Side-chain replacements in a minibinder against a bacterial DUF6883 protein

The target was a bacterial DUF6883 domain-containing protein: MYSIISTQNSCHEPMAFLAQDAIIAEEKLTKYLLVPLPKDDKSKFLARAGYTLDNWQQLEQDLRTQVLTQPAEQIEITRYGQKYAIRACLRGINGVELNILTIWIVANNTTKFVTLVPDQGGNL

The starting minibinder was: MTEEEAKKAIEIIKKYYPGYKIEVIEPAGYSSYYNNYLRVYFSANGIEKEAFIDDDNNVDTYPIGGIDDQ

Backbone model:
């Protein structure tokens, strides 16, 4: 309820905006998202948009400018903090657009990126 | 989530991580942002994760926090 930052004309929006200084940890990008894995691999999906280990800084920037700036859906309180999801169309380095759902957690006045998944309901 | 659904999810996660020590932390029910995806918070060899399980028993998991603690 209290996470809505809007004018009086939009007081019924269920969405909120997360802090712009959210932590997108380098290791989430360079040791998880962009690394080929035998399970839960995200690197093939992200490579469709031109993201690789060599340009991981661009992925961080694009998550911050294209995703973190979008309204976040408040999901649930967890033992790790308040969970939020942001749906966005991520336009990658090569101009390919990916539909993603990103997960963020807020605890102790700190917002942290957790993961992203494809949003179209294909193979996990 | 029913007890039967929780037991099924646990068995699917165990098959997804053969040879790991799997401990369920919290069944989370169905995702409002993924229709029919069953969600479970669990640990695999001590690494805390969330699983998404679809109607075809496809699994995706992700670490909640640190990466080096697979």
């Amino acid at each position: 309820m209290y996470s809505i930052i809007s004018t009086q004309n939009s007081c019924h929006e269920p969405m909120a905006f997360l802090a712009q200084d959210a932590i997108i940890a380098e290791e989430k990008l360079t040791k998880y998202l962009l690394v080929p894995l035998p399970k839960d691999d995200k690197s093939k999906f992200l490579a469709r948009a031109g993201y690789t280990l060599d340009n991981w800084q661009q992925l961080e920037q694009d998550l911050r400018t294209q995703v973190l700036t979008q309204p976040a859906e408040q999901i649930e309180i967890t033992r790790y903090g308040q969970k939020y999801a942001i749906r966005a169309c991520l336009r990658g380095i090569n101009g390919v657009e990916l539909n993603i759902l990103t997960i963020w957690i807020v605890a102790n006045n700190t917002t942290k990126f957790v993961t992203l998944v494809p949003d179209q309901g294909g193979n996990l | 989530m029913t007890e039967e659904e929780a037991k099924k999810a646990i068995e699917i996660i165990k098959k997804y991580y053969p040879g790991y020590k799997i401990e369920v932390i919290e069944p989370a029910g169905y995702s409002s942002y993924y229709n029919n995806y069953l969600r479970v918070y669990f640990s695999a060899n001590g690494i805390e994760k969330e699983a998404f399980i679809d109607d075809d028993n496809n699994v995706d998991t992700y670490p909640i926090g640190g990466i080096d603690d697979q």

All structures and binding effects described here were computed rather than measured, and may be mistaken.

Trial 1 tested Ile67Val in a binder loop, where isoleucine rested against the target's helical residues Glu27, Lys28, Lys31 and Tyr32. Binding rose, according to the model. Valine kept these contacts except for Lys28, which now formed a hydrogen bond with the backbone of binder Ile64. The shorter side chain may have let the loop settle more comfortably. This variant became the current lead.

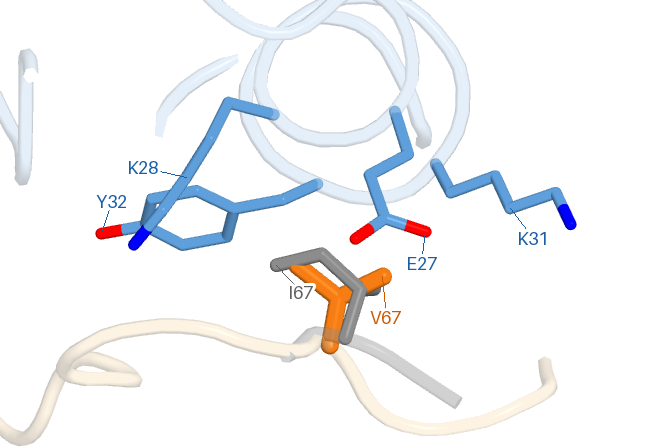
Ile67Val, with the old side chain in gray, the new one in orange, and target Glu27, Lys28, Lys31 and Tyr32 in blue. Throughout, dashed lines are the polar contacts of just the one model drawn; a bond that most other predictions lack is treated as absent in the text.

Trial 2 made Tyr33Leu in another binder loop. Tyrosine packed against target Ile75 and Leu101 and hydrogen-bonded to Lys83, while its backbone bonded to Arg87. Predicted affinity came back about level, so the current lead stayed. Leucine kept the packing without the hydrogen bonds, and binder Tyr34 lost its hold on target Leu101, Val117 and Pro118. New polar links, from binder Glu26 to target Arg79 and from binder Ser32 to target Glu76, may have compensated.

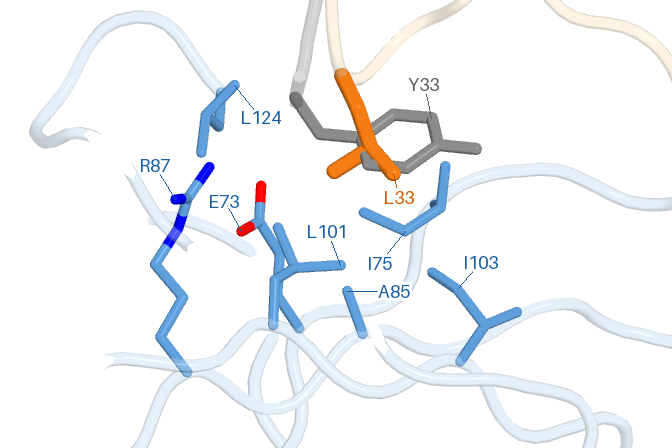
Tyr33Leu among target residues including Ile75, Ala85, Arg87 and Leu101.

Trial 3 replaced the same tyrosine, with the same contacts, by Tyr33Ile. This was a predicted loss for binding and was not kept. Isoleucine touched only target Leu124, and binder Tyr34 again lost its contacts. Unlike leucine, isoleucine branches right beside the backbone, which may have made it a poorer fit against target Ile75 and Leu101.

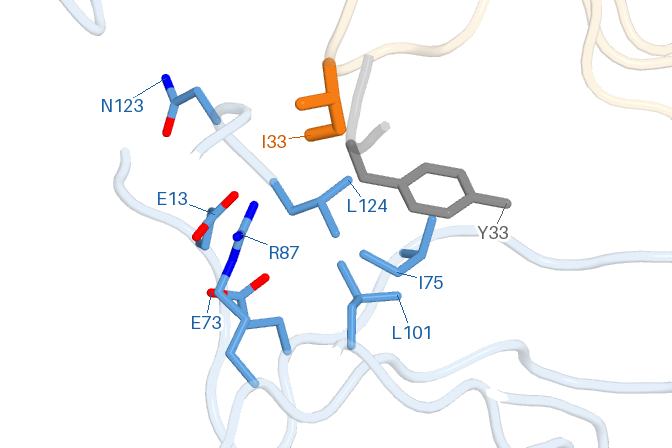
Tyr33Ile with target residues including Ile75, Arg87, Leu101 and Leu124.

Trial 4 placed Tyr16Asn in the binder's first helix, where tyrosine lay against target Lys39 and Asp40 and hydrogen-bonded to the latter. With asparagine introduced, the computed affinity fell, and tyrosine was retained. Asparagine touched and hydrogen-bonded to Lys39 but no longer reached Asp40. Covering both residues of this target loop probably called for the broad ring and its hydroxyl.

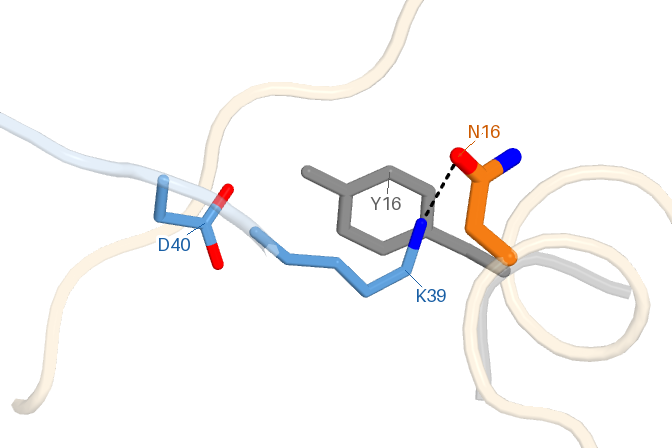
Tyr16Asn beside target Lys39 and Asp40.

Trial 5 made Tyr62Trp on the binder's fifth strand, where tyrosine contacted target Val114 and Thr115. With tryptophan installed, the design was expected to be a superior binder. The new ring kept Thr115 and exchanged Val114 for Ile103 and Val117, while binder Glu26 gained a salt bridge to target Arg79. The larger ring plausibly covered these mostly nonpolar strand residues better. Tyr62Trp joined Ile67Val in the current lead.

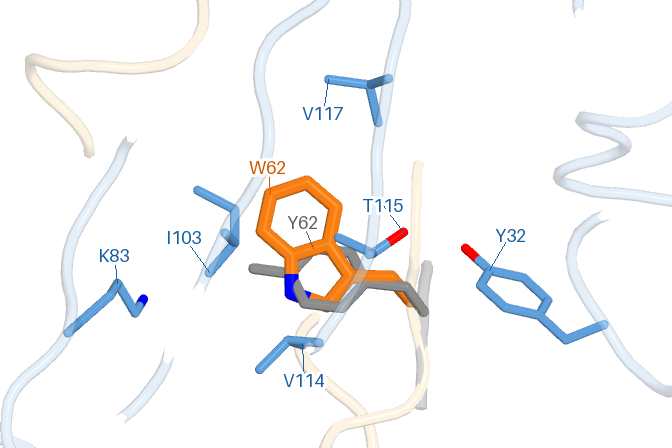
Tyr62Trp with target residues including Ile103, Val114, Thr115 and Val117.

Trial 6 put Glu50Leu on the binder's fourth strand. Glutamate formed a salt bridge with target Lys83, though it also sat near the like charge of target Glu76. The variant was predicted to associate far less readily than the current lead and was dropped. The model found no reliable placement for it, so new contacts could not be read. Pairing with Lys83 likely mattered more than relieving any repulsion from Glu76.

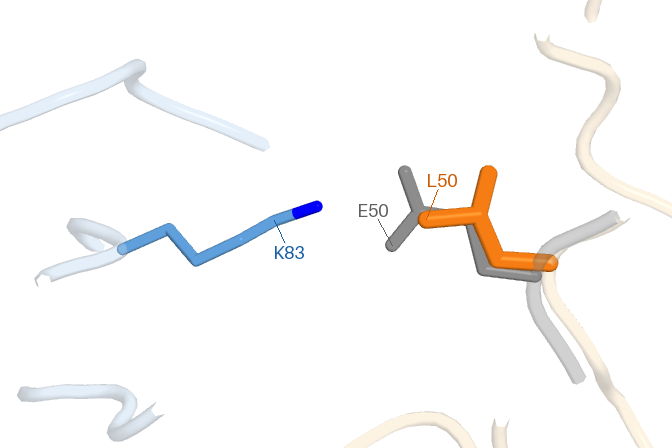
Glu50Leu and target Lys83.

Trial 7 tested Thr61Ser on the binder's fifth strand, where threonine hydrogen-bonded to target Asp40 through both backbone and side chain. Modelled binding went up. Serine preserved those bonds, while binder Tyr16 gained hydrogen bonds with target Lys39 and Asp40, and binder Tyr34 regained its bond to the backbone of target Pro118. Some other contacts lapsed, including the salt bridge from binder Glu26. Shedding a methyl group while keeping the hydroxyl may have eased the fit around Asp40. The replacement was carried into the current lead.

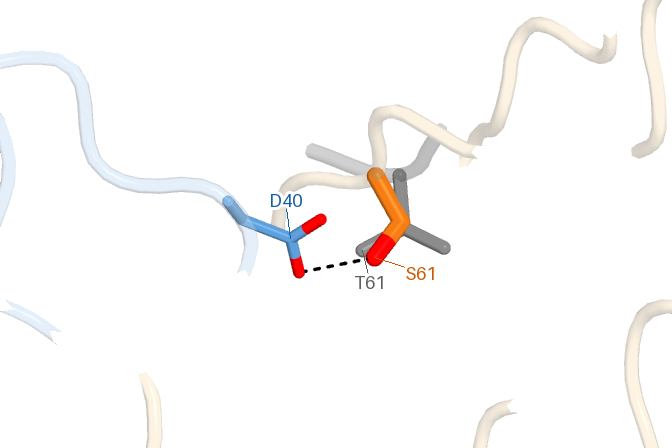
Thr61Ser next to target Asp40.

Trial 8 made Gly65Leu at a binder loop position that only grazed target Lys28. The affinity prediction pointed down, and glycine stayed. Leucine reached target Tyr80, but binder Tyr37 lost contact with target Gly122 and Leu124, and binder Tyr16 lost its backbone bond to target Lys39. Added bulk, or the loss of glycine's flexibility, may have shifted the binder at a cost the new contact could not repay.

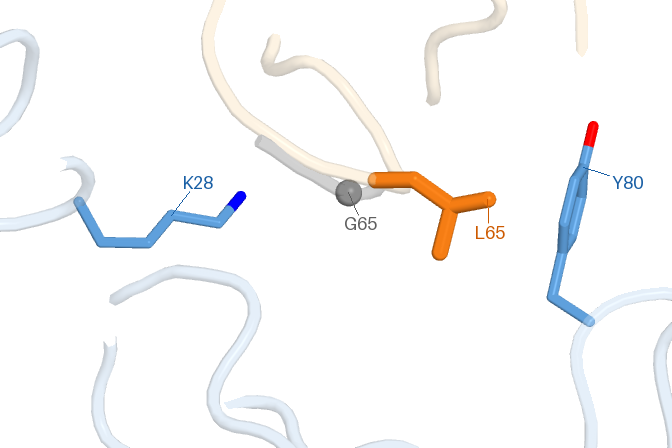
Gly65Leu with target Lys28 and Tyr80.

Trial 9 examined Ile47Val on the binder's fourth strand, where isoleucine had no lasting contact with the target. By the prediction, this was a non-event for binding, and the current lead was unchanged. Valine made no steady contact either. Despite small rearrangements elsewhere, trimming a side chain outside the interface apparently mattered little.

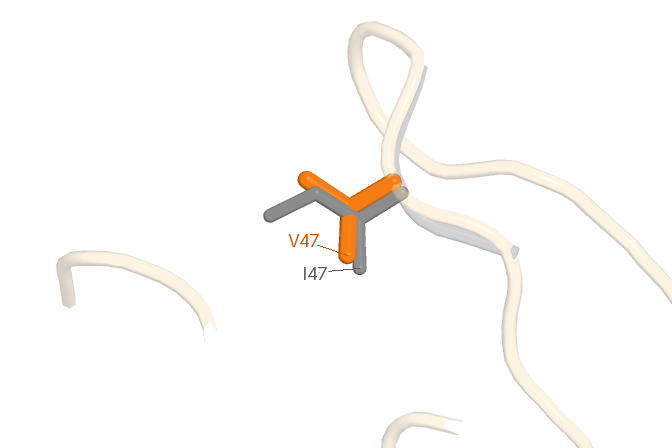
Ile47Val, with no target residue near enough to be drawn.

Trial 10 made Ile25Val in a binder loop that leaned on target Arg79. With valine introduced, the predicted affinity held about steady, and the replacement was not adopted. Valine leaned on the same arginine and no other contacts changed, suggesting that either branched side chain was large enough here.

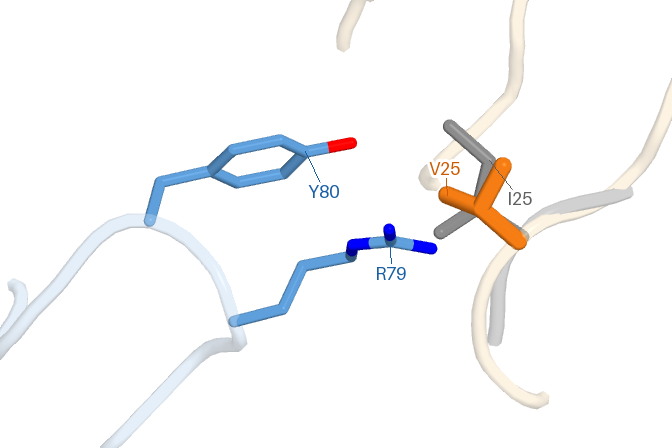
Ile25Val near target Arg79 and Tyr80.

Trial 11 returned to Tyr33Leu, now in a binder carrying Trp62 and Ser61. Tyrosine touched target Ile75, hydrogen-bonded to Lys83 and bonded through its backbone to Arg87. With leucine installed, the design was expected to be an inferior binder and was set aside. Leucine contacted target Ile75, Ala85 and Leu101 and kept the backbone bond, but could not bond to Lys83. Binder Glu50 also came near the like charge of target Glu76, and other aromatic contacts shifted. These costs may have outweighed the added packing. A replacement that was neutral in one background thus did not stay neutral in another.

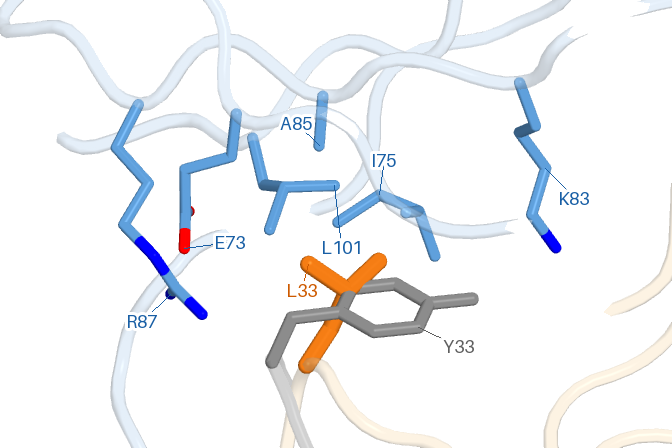
Tyr33Leu with target residues including Ile75, Lys83, Ala85, Arg87 and Leu101.

Trial 12 placed Asn35Lys in the same binder loop, at a position without a stable target contact. The variant was predicted to associate much less readily than the current lead and was discarded. Lysine merely brushed target Asn123, while neighboring binder Tyr34 lost its packing on target Val117 and its bond to the Pro118 backbone. The loop may have been disturbed, although lysine's own contacts did not explain so large a drop.

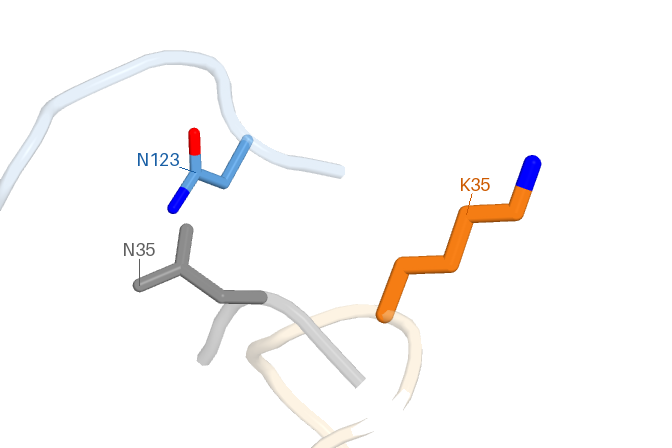
Asn35Lys beside target Asn123.

Trial 13 tested Ile64Ala in a binder loop, where isoleucine rested on target Tyr80. Binding stayed about the same, according to the model, and the current lead stood. Alanine still touched Tyr80. Binder Tyr41 traded contacts with target Glu76 and Thr78 for packing on Tyr80, and binder Glu48 gained a salt bridge to target Arg79. Such adjustments may have made up for the missing bulk.

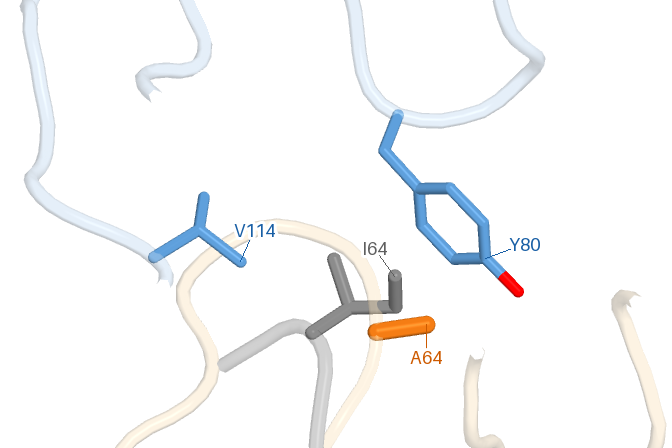
Ile64Ala with target Tyr80 and Val114.

Trial 14 made Asp69Glu near the binder's C-terminus, where aspartate had no persistent target partner. The computed affinity came back essentially flat, and aspartate was retained. Glutamate found no partner either, so lengthening the side chain while keeping its charge presumably left the interface undisturbed.

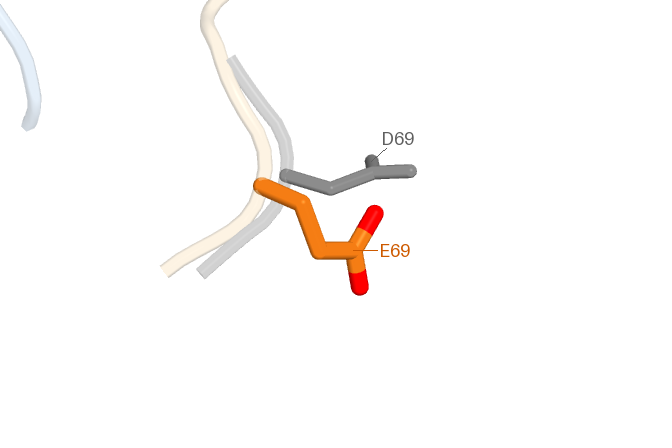
Asp69Glu, with no target residue close enough to show.

Trial 15 put Asn58Ser on the binder's fifth strand, where asparagine only lightly touched target Asn123 and Leu124. This was a large predicted loss for binding and was not kept. Serine had no steady contact, binder Tyr37 let go of target Gly122 and Leu124, and binder Tyr34 stopped packing against target Pro118. Asparagine may have helped position the target's C-terminal tail, a role its faint direct contacts understated.

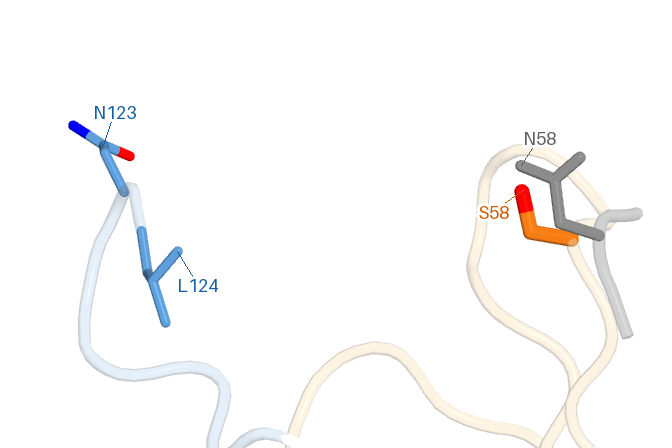
Asn58Ser near target Asn123 and Leu124.

Trial 16 made Tyr16Lys in the binder's first helix, where tyrosine now packed against and hydrogen-bonded with both target Lys39 and Asp40. With lysine introduced, the modelled affinity fell sharply, and tyrosine stayed. Lysine touched Lys39 and formed a salt bridge to Asp40, but the earlier hydrogen bonds and the packing on Asp40 were gone. Together with the asparagine result, this suggested that the loop favored tyrosine's shape and bonding over a simple polar or charged partner.

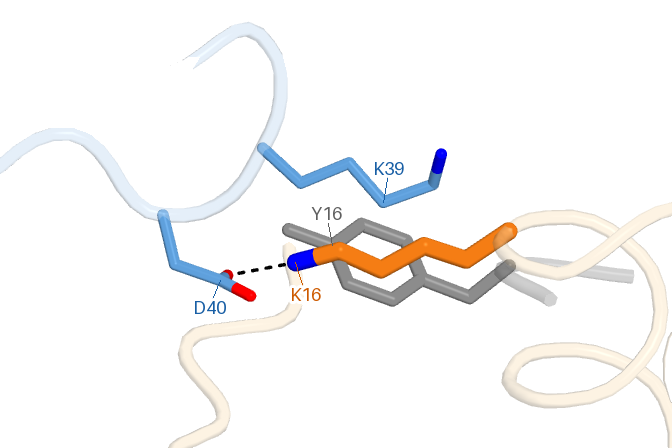
Tyr16Lys beside target Lys39 and Asp40.

Trial 17 examined Tyr34Met in a binder loop. Tyrosine nestled among target Leu101, Val117, Pro118 and Leu124 and hydrogen-bonded to the Pro118 backbone. With methionine installed, the design was expected to be a far weaker binder and was passed over. Methionine retained only Leu101, and losses extended to the contacts of binder Trp62 with target Tyr32 and binder Pro63 with target Lys28. A flexible chain without a hydroxyl probably could not span this patch as the ring had.

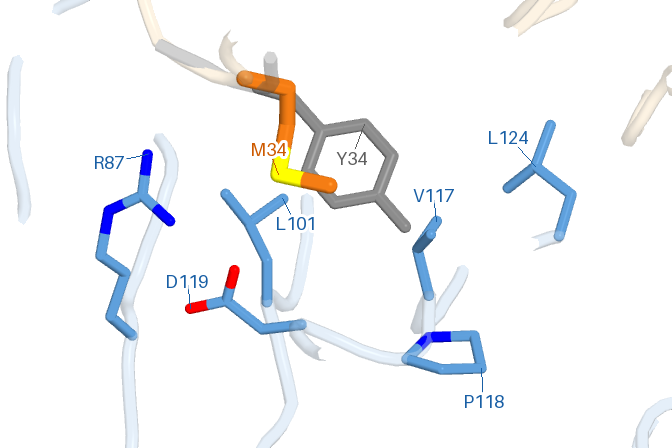
Tyr34Met among target residues including Leu101, Val117, Pro118 and Leu124.

Trial 18 made Asp54Ala on the binder's fourth strand, where aspartate touched target Leu124 and hydrogen-bonded to its backbone. The variant was predicted to associate far less readily than the current lead and was not adopted. No dependable arrangement of the complex emerged, leaving its contacts unknown. Alanine's side chain cannot hydrogen-bond, so an anchor for the target's tail may have been lost.

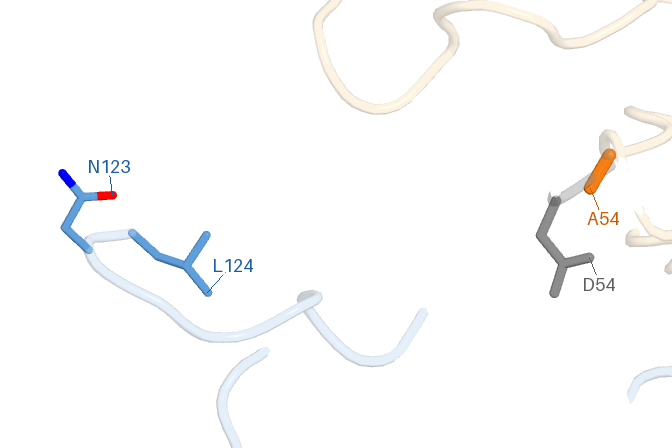
Asp54Ala with target Asn123 and Leu124.

The best design overall was Thr61Ser + Tyr62Trp + Ile67Val. It was predicted to bind far better than the starting minibinder, and its interface was modelled with confidence.

Its sequence was: MTEEEAKKAIEIIKKYYPGYKIEVIEPAGYSSYYNNYLRVYFSANGIEKEAFIDDDNNVDSWPIGGVDDQ

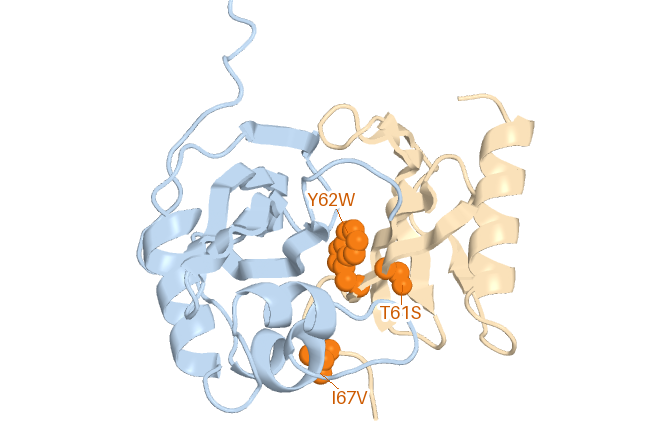
The whole final complex, with the target in pale blue, the binder in pale orange, and the side chains of Thr61Ser + Tyr62Trp + Ile67Val as orange spheres.

Against this target, the predictions favored an interface built around aromatic side chains. They preferred tyrosine at binder position 16 for the target's Lys39 and Asp40 loop, tyrosine at 34 for the patch around target Val117 and Pro118, and tryptophan at 62 over target Tyr32, Thr115 and Val117. At binder position 33, tyrosine combined packing with a hydrogen bond to target Lys83, and leucine at best matched it. They also favored acidic side chains at binder positions 50 and 54, facing target Lys83 and the Leu124 backbone respectively, and asparagine at 58 near the target's tail. Smaller residues suited other sites: serine at 61, glycine at 65 and valine at 67.

The modest replacements tried at binder positions 25, 47, 64 and 69 made little predicted difference. The changes to avoid, by these predictions, were removing the rings at 16, 33 or 34, making 50 or 54 nonpolar, adding bulk at 65, and introducing lysine at 35 or serine at 58, where the original asparagines seemed to matter despite having little direct contact with the target.